Interviewer: What is the starting design, and how does it sit on its target?

The target, a bacterial acylphosphatase: MQELRAIIHGKVQRVWFRKWTCELAKELGVTGWVRNRPDGHVEALAQGEPMVLKLFAARLHEGPLLARVSRVESTIGELREHFDSFTTWRQKL

The starting binder, an 83-residue minibinder: NFSAAIDELIDIVIGNSSIRRKYKSEVSQFYKLLAAVLKNGKVSAETKKKLDRLVKTIFSTSGGMRKRAYKALAAMYAAADAQ

Predicted structure:
Amino acid sequence: MQELRAIIHGKVQRVWFRKWTCELAKELGVTGWVRNRPDGHVEALAQGEPMVLKLFAARLHEGPLLARVSRVESTIGELREHFDSFTTWRQKL
Amino acid sequence: NFSAAIDELIDIVIGNSSIRRKYKSEVSQFYKLLAAVLKNGKVSAETKKKLDRLVKTIFSTSGGMRKRAYKALAAMYAAADAQ
């Protein structure tokens, strides 16, 4: 069990990216969250097995049909906090 | 091994943004099949046919990438059969 953190660049806000990411997380069985950043990027945190996380990160390069992903920056590391589900992050930091 | 083969397949697709843009639906299907193979550890004859067909379409304009992809698929199939 590891943790992936990703920053998704491109035309990724206002294109249903967060909804699509939640559906992907459910499909792959990963937990965590996804949010819009004030700088126009999307940020995701995913927890799961390493190869599953690699596939999750690969799918982020695709995104929903309306998105245009230019770059995905990601790192994998140890869990900082355990999550039971995959949700959109709507609260302030 | 099994994980290395899937990793190579992902890397080939990630390394080519024009293919991802042109064949967005086919790439999505390819990833879904890889996820199923990873979960189950086995590849049915039907799934092998689908994956081979998808590689032909996705890498239709690059013989070098297509050869790499088929080599990685063959390695994945061999690893799955050995399990």

Designer: It lies against a largely helical patch. From the binder's first helix, Asp7 and Asp11 form salt bridges with target Lys54, Ile10 touches Lys54 and Leu55, and Ile14 meets Ala58 and His61. Arg20, in the second helix, pairs with target Glu62. From the third, Tyr31 spans target Leu55, Ala58, Arg59 and Glu62, while Leu38 covers Met51 and Val52. All structures and binding effects here are model predictions, untested by any assay.

Interviewer: True or false: p.Tyr31Lys + p.Leu38His weakens binding.

Designer: True, predicted binding is far weaker, and the binder has no reliable placement. Two side chains that cover nonpolar target surface become more polar, which probably spoils the packing, though their effects can't be separated.

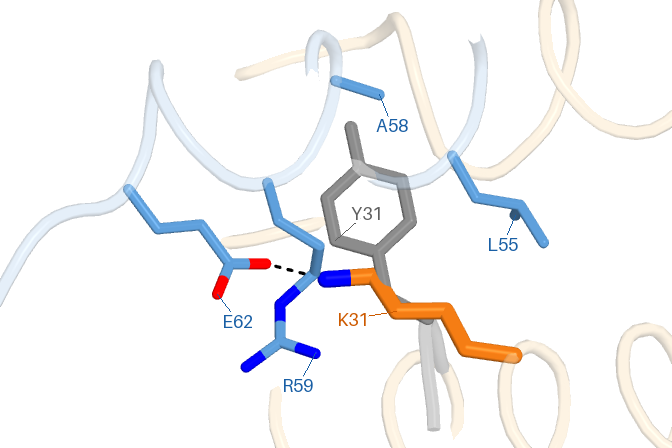
Binder p.Tyr31Lys with target Leu55, Ala58, Arg59 and Glu62; close-ups show the old side chain gray, the new one orange and target residues blue. Only one of the repeated predictions is pictured each time, with dashes for its possible hydrogen bonds; the discussion ignores those that don't recur across predictions.

Interviewer: Should I expect p.Phe2Tyr + p.Ser3Leu to boost binding?

Designer: Yes, a boost is predicted. Both replacements are in the first helix. Position 2 makes no lasting target contact either way, and position 3 only grazes target Met51 before and after. Binder Lys24 gains packing against target Glu62, but the cause of the improvement is unclear. This variant becomes the parent sequence.

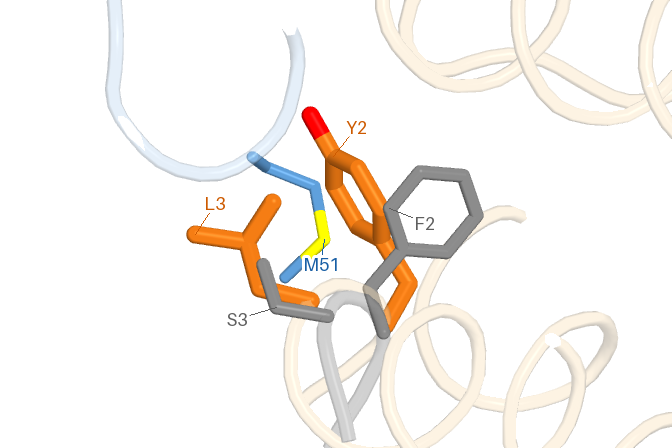
Binder p.Ser3Leu and p.Phe2Tyr with target Met51.

Interviewer: Pick the word for p.Asp7Phe + p.Lys24Val: stronger or weaker?

Designer: Weaker by far in the prediction, with no trustworthy bound arrangement. Phenylalanine cannot make Asp7's salt bridge to target Lys54. Valine cannot make the hydrogen bonds that Lys24, in the third helix, donates to the backbone of target Glu62 and Pro64. Either loss could contribute.

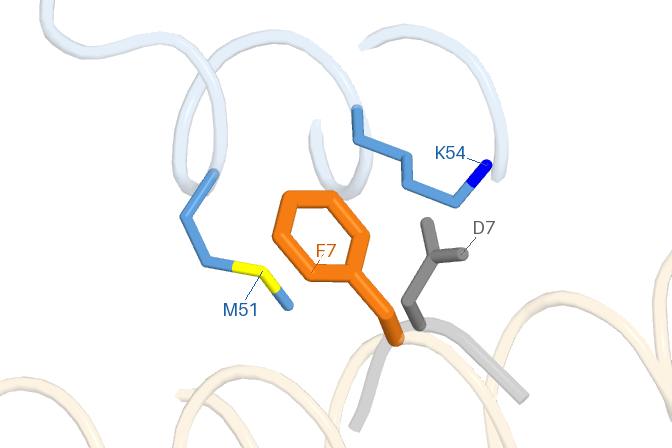
Binder p.Asp7Phe with target Met51 and Lys54.

Interviewer: Does p.Val27Thr make a better or a worse binder?

Designer: A much worse one, as modelled. Val27, in the third helix, only brushes target Glu62, whereas threonine hydrogen-bonds to it. Binder Tyr31 gains contact with that glutamate too, but Arg20 loses its salt bridge there. The new hydroxyl may compete with a more useful pairing.

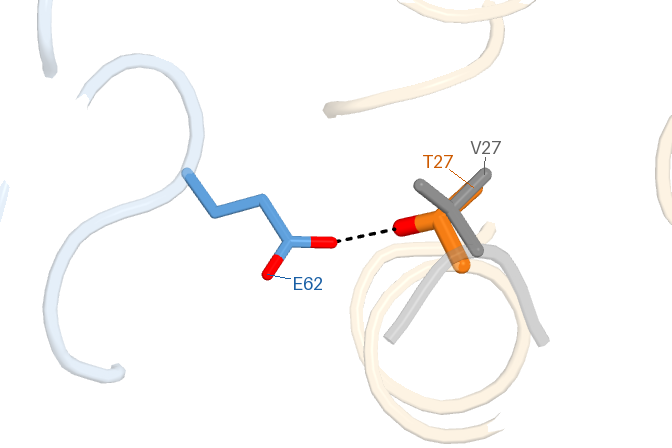
Binder p.Val27Thr with target Glu62.

Interviewer: Will p.Lys24Ile leave binding intact, or change it?

Designer: Change it for the worse, the prediction says. Lysine rests against target Glu62 and reaches the backbone of Glu62 and Pro64. Isoleucine, shorter and without a side-chain hydrogen-bond donor, keeps no stable contact, which plausibly explains the decline.

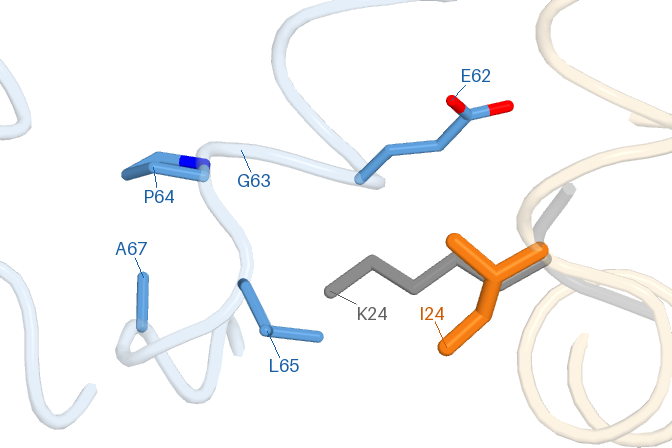
Binder p.Lys24Ile with target Glu62, Gly63, Pro64, Leu65 and Ala67.

Interviewer: True or false: p.Ile10Val weakens binding.

Designer: True, it is predicted to weaken. Isoleucine touches both Lys54 and Leu55 of the target, while valine, one carbon smaller, reaches only Lys54. Binder Lys24 also stops packing against Glu62. Position 10 seems to need the extra reach.

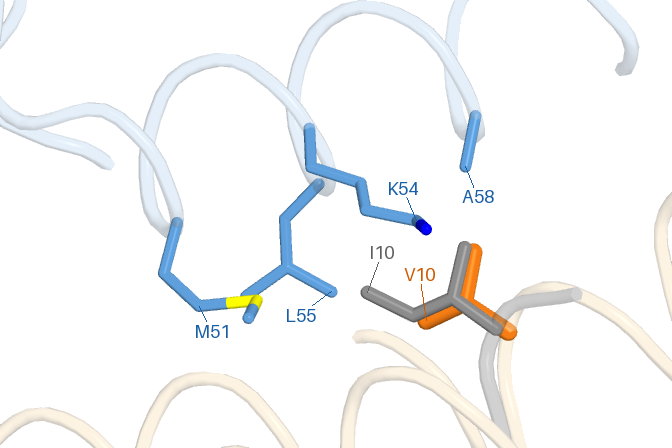
Binder p.Ile10Val with target Met51, Lys54, Leu55 and Ala58.

Interviewer: Should I expect a boost from p.Leu9Val + p.Thr61Asp?

Designer: No, expect a steep decline. Neither binder position, 9 in the first helix or 61 in a loop, holds a target contact before or after. Leu3 gains packing on target Met51, but Lys24, Lys32 and Leu38 lose theirs on target Glu62, Glu27 and Val52, respectively. A disturbance of the binder's own fold is one possible cause.

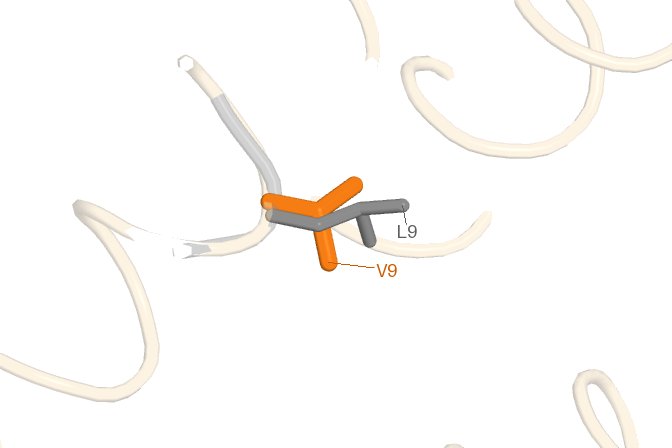
Binder p.Leu9Val, with no target residue near enough to draw.

Interviewer: Stronger or weaker with p.Asp7Trp + p.Leu38Met?

Designer: Weaker, by prediction. Tryptophan still lies against target Met51 and Lys54 but forfeits the salt bridge, and methionine keeps leucine's contacts with Met51 and Val52. Binder Tyr31 gains packing on Leu55, while Lys24 loses it on Glu62. Having no polar partner for Lys54 at position 7 may hurt, though neither replacement is isolated.

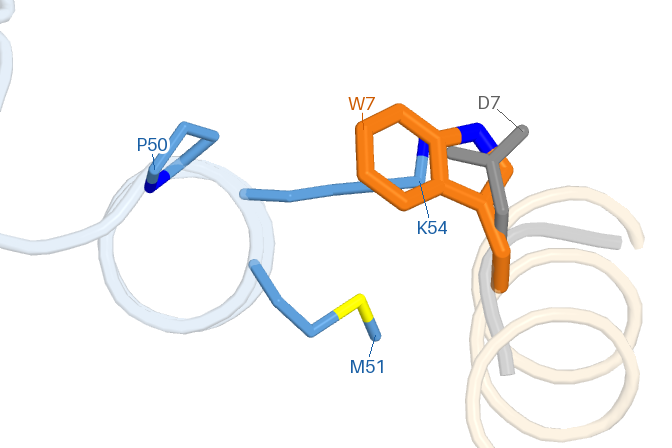
Binder p.Asp7Trp with target Pro50, Met51 and Lys54.

Interviewer: How would you assess p.Leu3Phe, better or worse?

Designer: Far worse, as computed. Phenylalanine presses against target Met51, which leucine only skims, but binder Asp7 loses its contact with Met51, and Lys24 its packing on Glu62. The ring may displace its neighbour, so more contact at one position need not help overall.

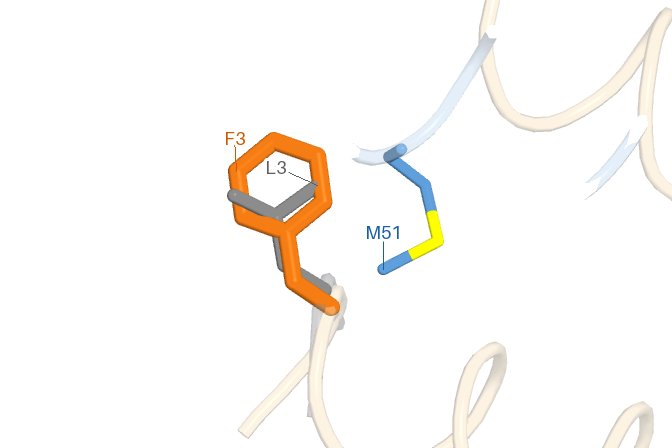
Binder p.Leu3Phe with target Met51.

Interviewer: Does p.Ile14Val leave binding as it is, or change it?

Designer: It changes predicted binding for the better. Valine keeps both of isoleucine's target partners, Ala58 and His61, although binder Lys24 loses its packing on Glu62. The contacts don't explain the gain; perhaps the smaller nonpolar group fits more comfortably. This variant is now the parent sequence.

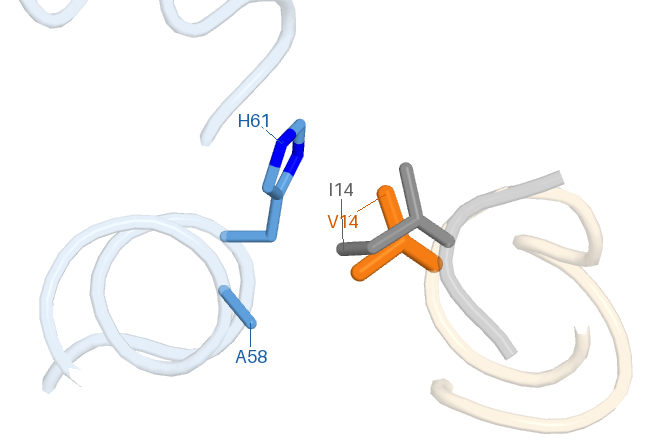
Binder p.Ile14Val with target Ala58 and His61.

Interviewer: True or false: p.Val14Asn + p.Leu38Trp makes a weaker binder.

Designer: True, much weaker in the model. Asparagine stays against target Ala58 and hydrogen-bonds to His61, and tryptophan touches Val52 as well as Met51, leucine's only partner in this parent. Binder Lys24 regains packing on Glu62, but Arg20 loses its salt bridge there and Asp7 leaves Met51. Polarity at 14 or bulk at 38 could be responsible.

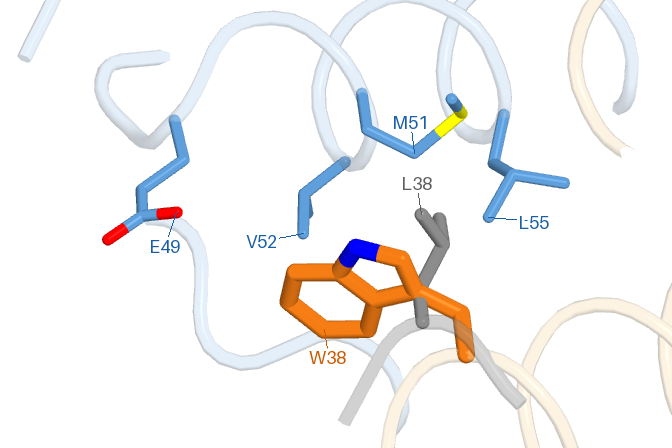
Binder p.Leu38Trp with target Glu49, Met51, Val52 and Leu55.

Interviewer: Is p.Ile6Phe likely to boost binding?

Designer: No, a decline is predicted. Both side chains touch target Met51 from the first helix, but with phenylalanine, binder Asp7 no longer does. As at position 3, an aromatic ring seems to crowd the space around that methionine.

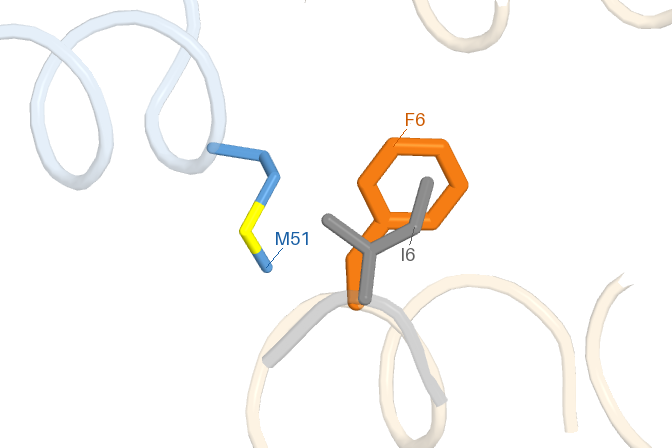
Binder p.Ile6Phe with target Met51.

Interviewer: Which word fits p.Val14His + p.Ser28Asp, stronger or weaker?

Designer: Weaker, as modelled. Histidine keeps contact with target His61 but loses Ala58. In the third helix, aspartate forms a salt bridge with target Arg59, which serine hardly reaches. Binder Lys24 and Tyr31 also gain contacts, with Leu65 and Glu62 respectively. The poorer fit at 14 may outweigh these additions, but the pair leaves that open.

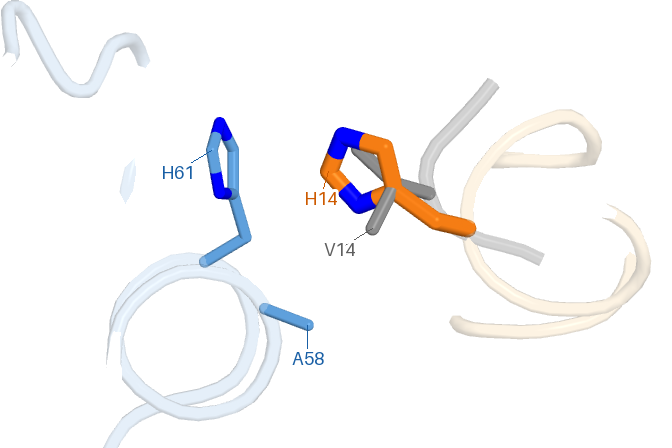
Binder p.Val14His with target Ala58 and His61.

Interviewer: Would you judge p.Arg20Trp a better or a worse binder?

Designer: A far worse one, by prediction. Arginine lies against target His61 and Glu62 and forms a salt bridge with the latter; tryptophan keeps only His61. Binder Arg21 gains a hydrogen bond to the backbone of target Val69, and Lys24 packs against Glu62, but these apparently cannot make up for the arginine.

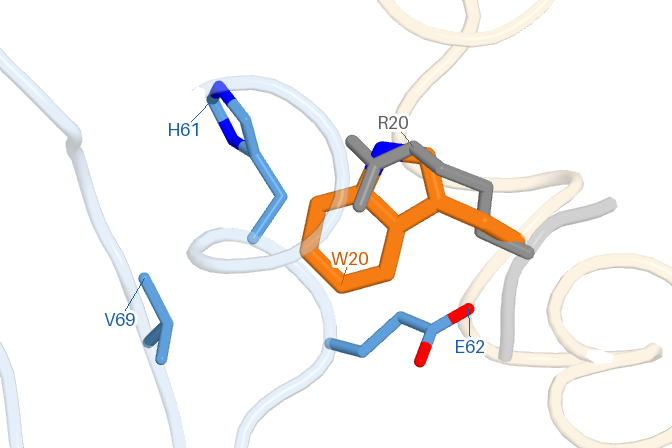
Binder p.Arg20Trp with target His61, Glu62 and Val69.

Interviewer: Should binding stay intact with p.Leu38Gly, or change?

Designer: Expect a large change for the worse. Glycine has no side chain to cover target Met51, and binder Asp7 loses its contact there too. Glycine also tends to destabilize helices, which may add to the cost.

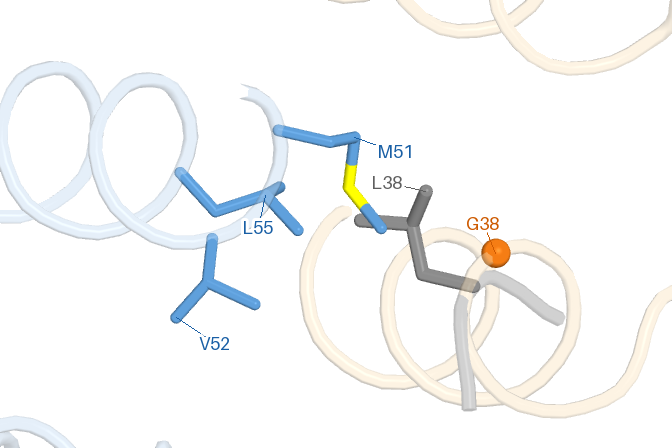
Binder p.Leu38Gly with target Met51, Val52 and Leu55.

Interviewer: True or false: p.Tyr31Phe + p.Leu38Gln weakens binding.

Designer: True, and the predicted drop is large. Phenylalanine keeps target Ala58 and Arg59 but loses Leu55, while glutamine sets a polar amide against Met51. Binder Arg20 loses its salt bridge to Glu62, though Lys24 gains packing there. The missing hydroxyl or the added amide could be at fault.

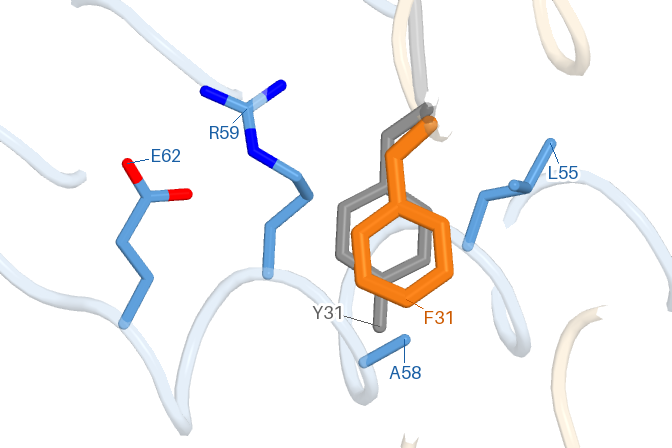
Binder p.Tyr31Phe with target Leu55, Ala58, Arg59 and Glu62.

Interviewer: Should I expect p.Asp7Ser + p.Ala35His to boost binding?

Designer: Yes, the model predicts a boost. Serine keeps contact with target Met51 and trades the salt bridge to Lys54 for a hydrogen bond. In the third helix, histidine settles against target Leu28 and Leu55, which alanine scarcely reaches. Binder Arg21 comes near the like-charged target Arg68, a possible drawback. Filling space while keeping a polar link may explain the gain, though neither replacement can claim it alone. Both are carried forward.

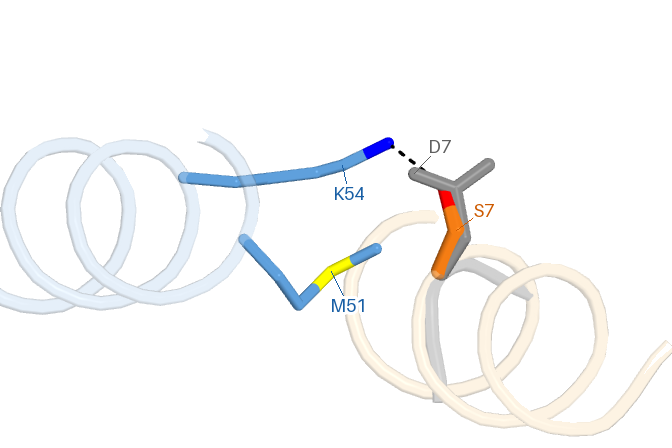
Binder p.Asp7Ser with target Met51 and Lys54.

Interviewer: Which design comes out best overall?

Designer: That one, carrying p.Phe2Tyr + p.Ser3Leu + p.Asp7Ser + p.Ile14Val + p.Ala35His. It is predicted to bind far better than the start, with a confidently modelled interface.

Its sequence is: NYLAAISELIDIVVGNSSIRRKYKSEVSQFYKLLHAVLKNGKVSAETKKKLDRLVKTIFSTSGGMRKRAYKALAAMYAAADAQ

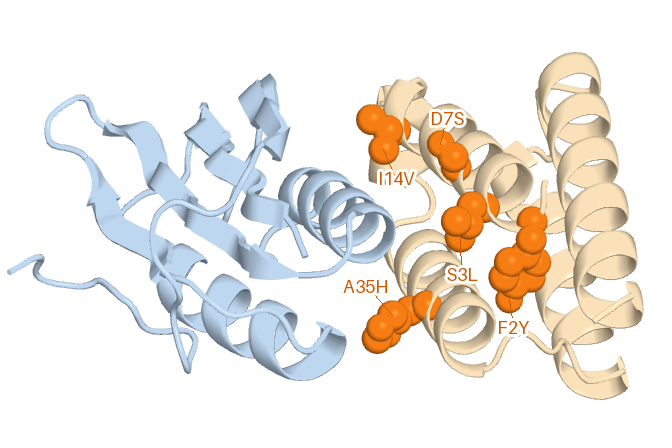
The whole final complex, with the target pale blue, the binder pale orange and side chains that differ from the start as orange spheres.

Interviewer: So what does this target want from a binder?

Designer: The predictions favor aliphatic side chains of well-matched size: binder Leu3, Ile6 and Leu38 around target Met51, Ile10 reaching Leu55, and the smaller Val14 against Ala58 and His61. Tyr31 spans Leu55, Ala58 and Arg59, with His35 nearby on Leu28 and Leu55, though neither is varied alone.

They also favor polar partners for the target's charged residues. In the best design, binder Ser7 and Asp11 engage Lys54, and Lys32 rests against Glu27. Long, basic Arg20 and Lys24 do better than the hydrophobic alternatives tried, although the final model shows neither engaging Glu62 and keeps Arg20 against His61.

The predictions discourage aromatic rings at binder positions 3 and 6, valine at 10, threonine at 27 and glycine at 38. Paired replacements suggest, less firmly, avoiding aromatics at 7 and polar groups at 14 and 38. A new hydrogen bond or salt bridge is no guarantee of better predicted binding, especially when existing contacts are lost along the way.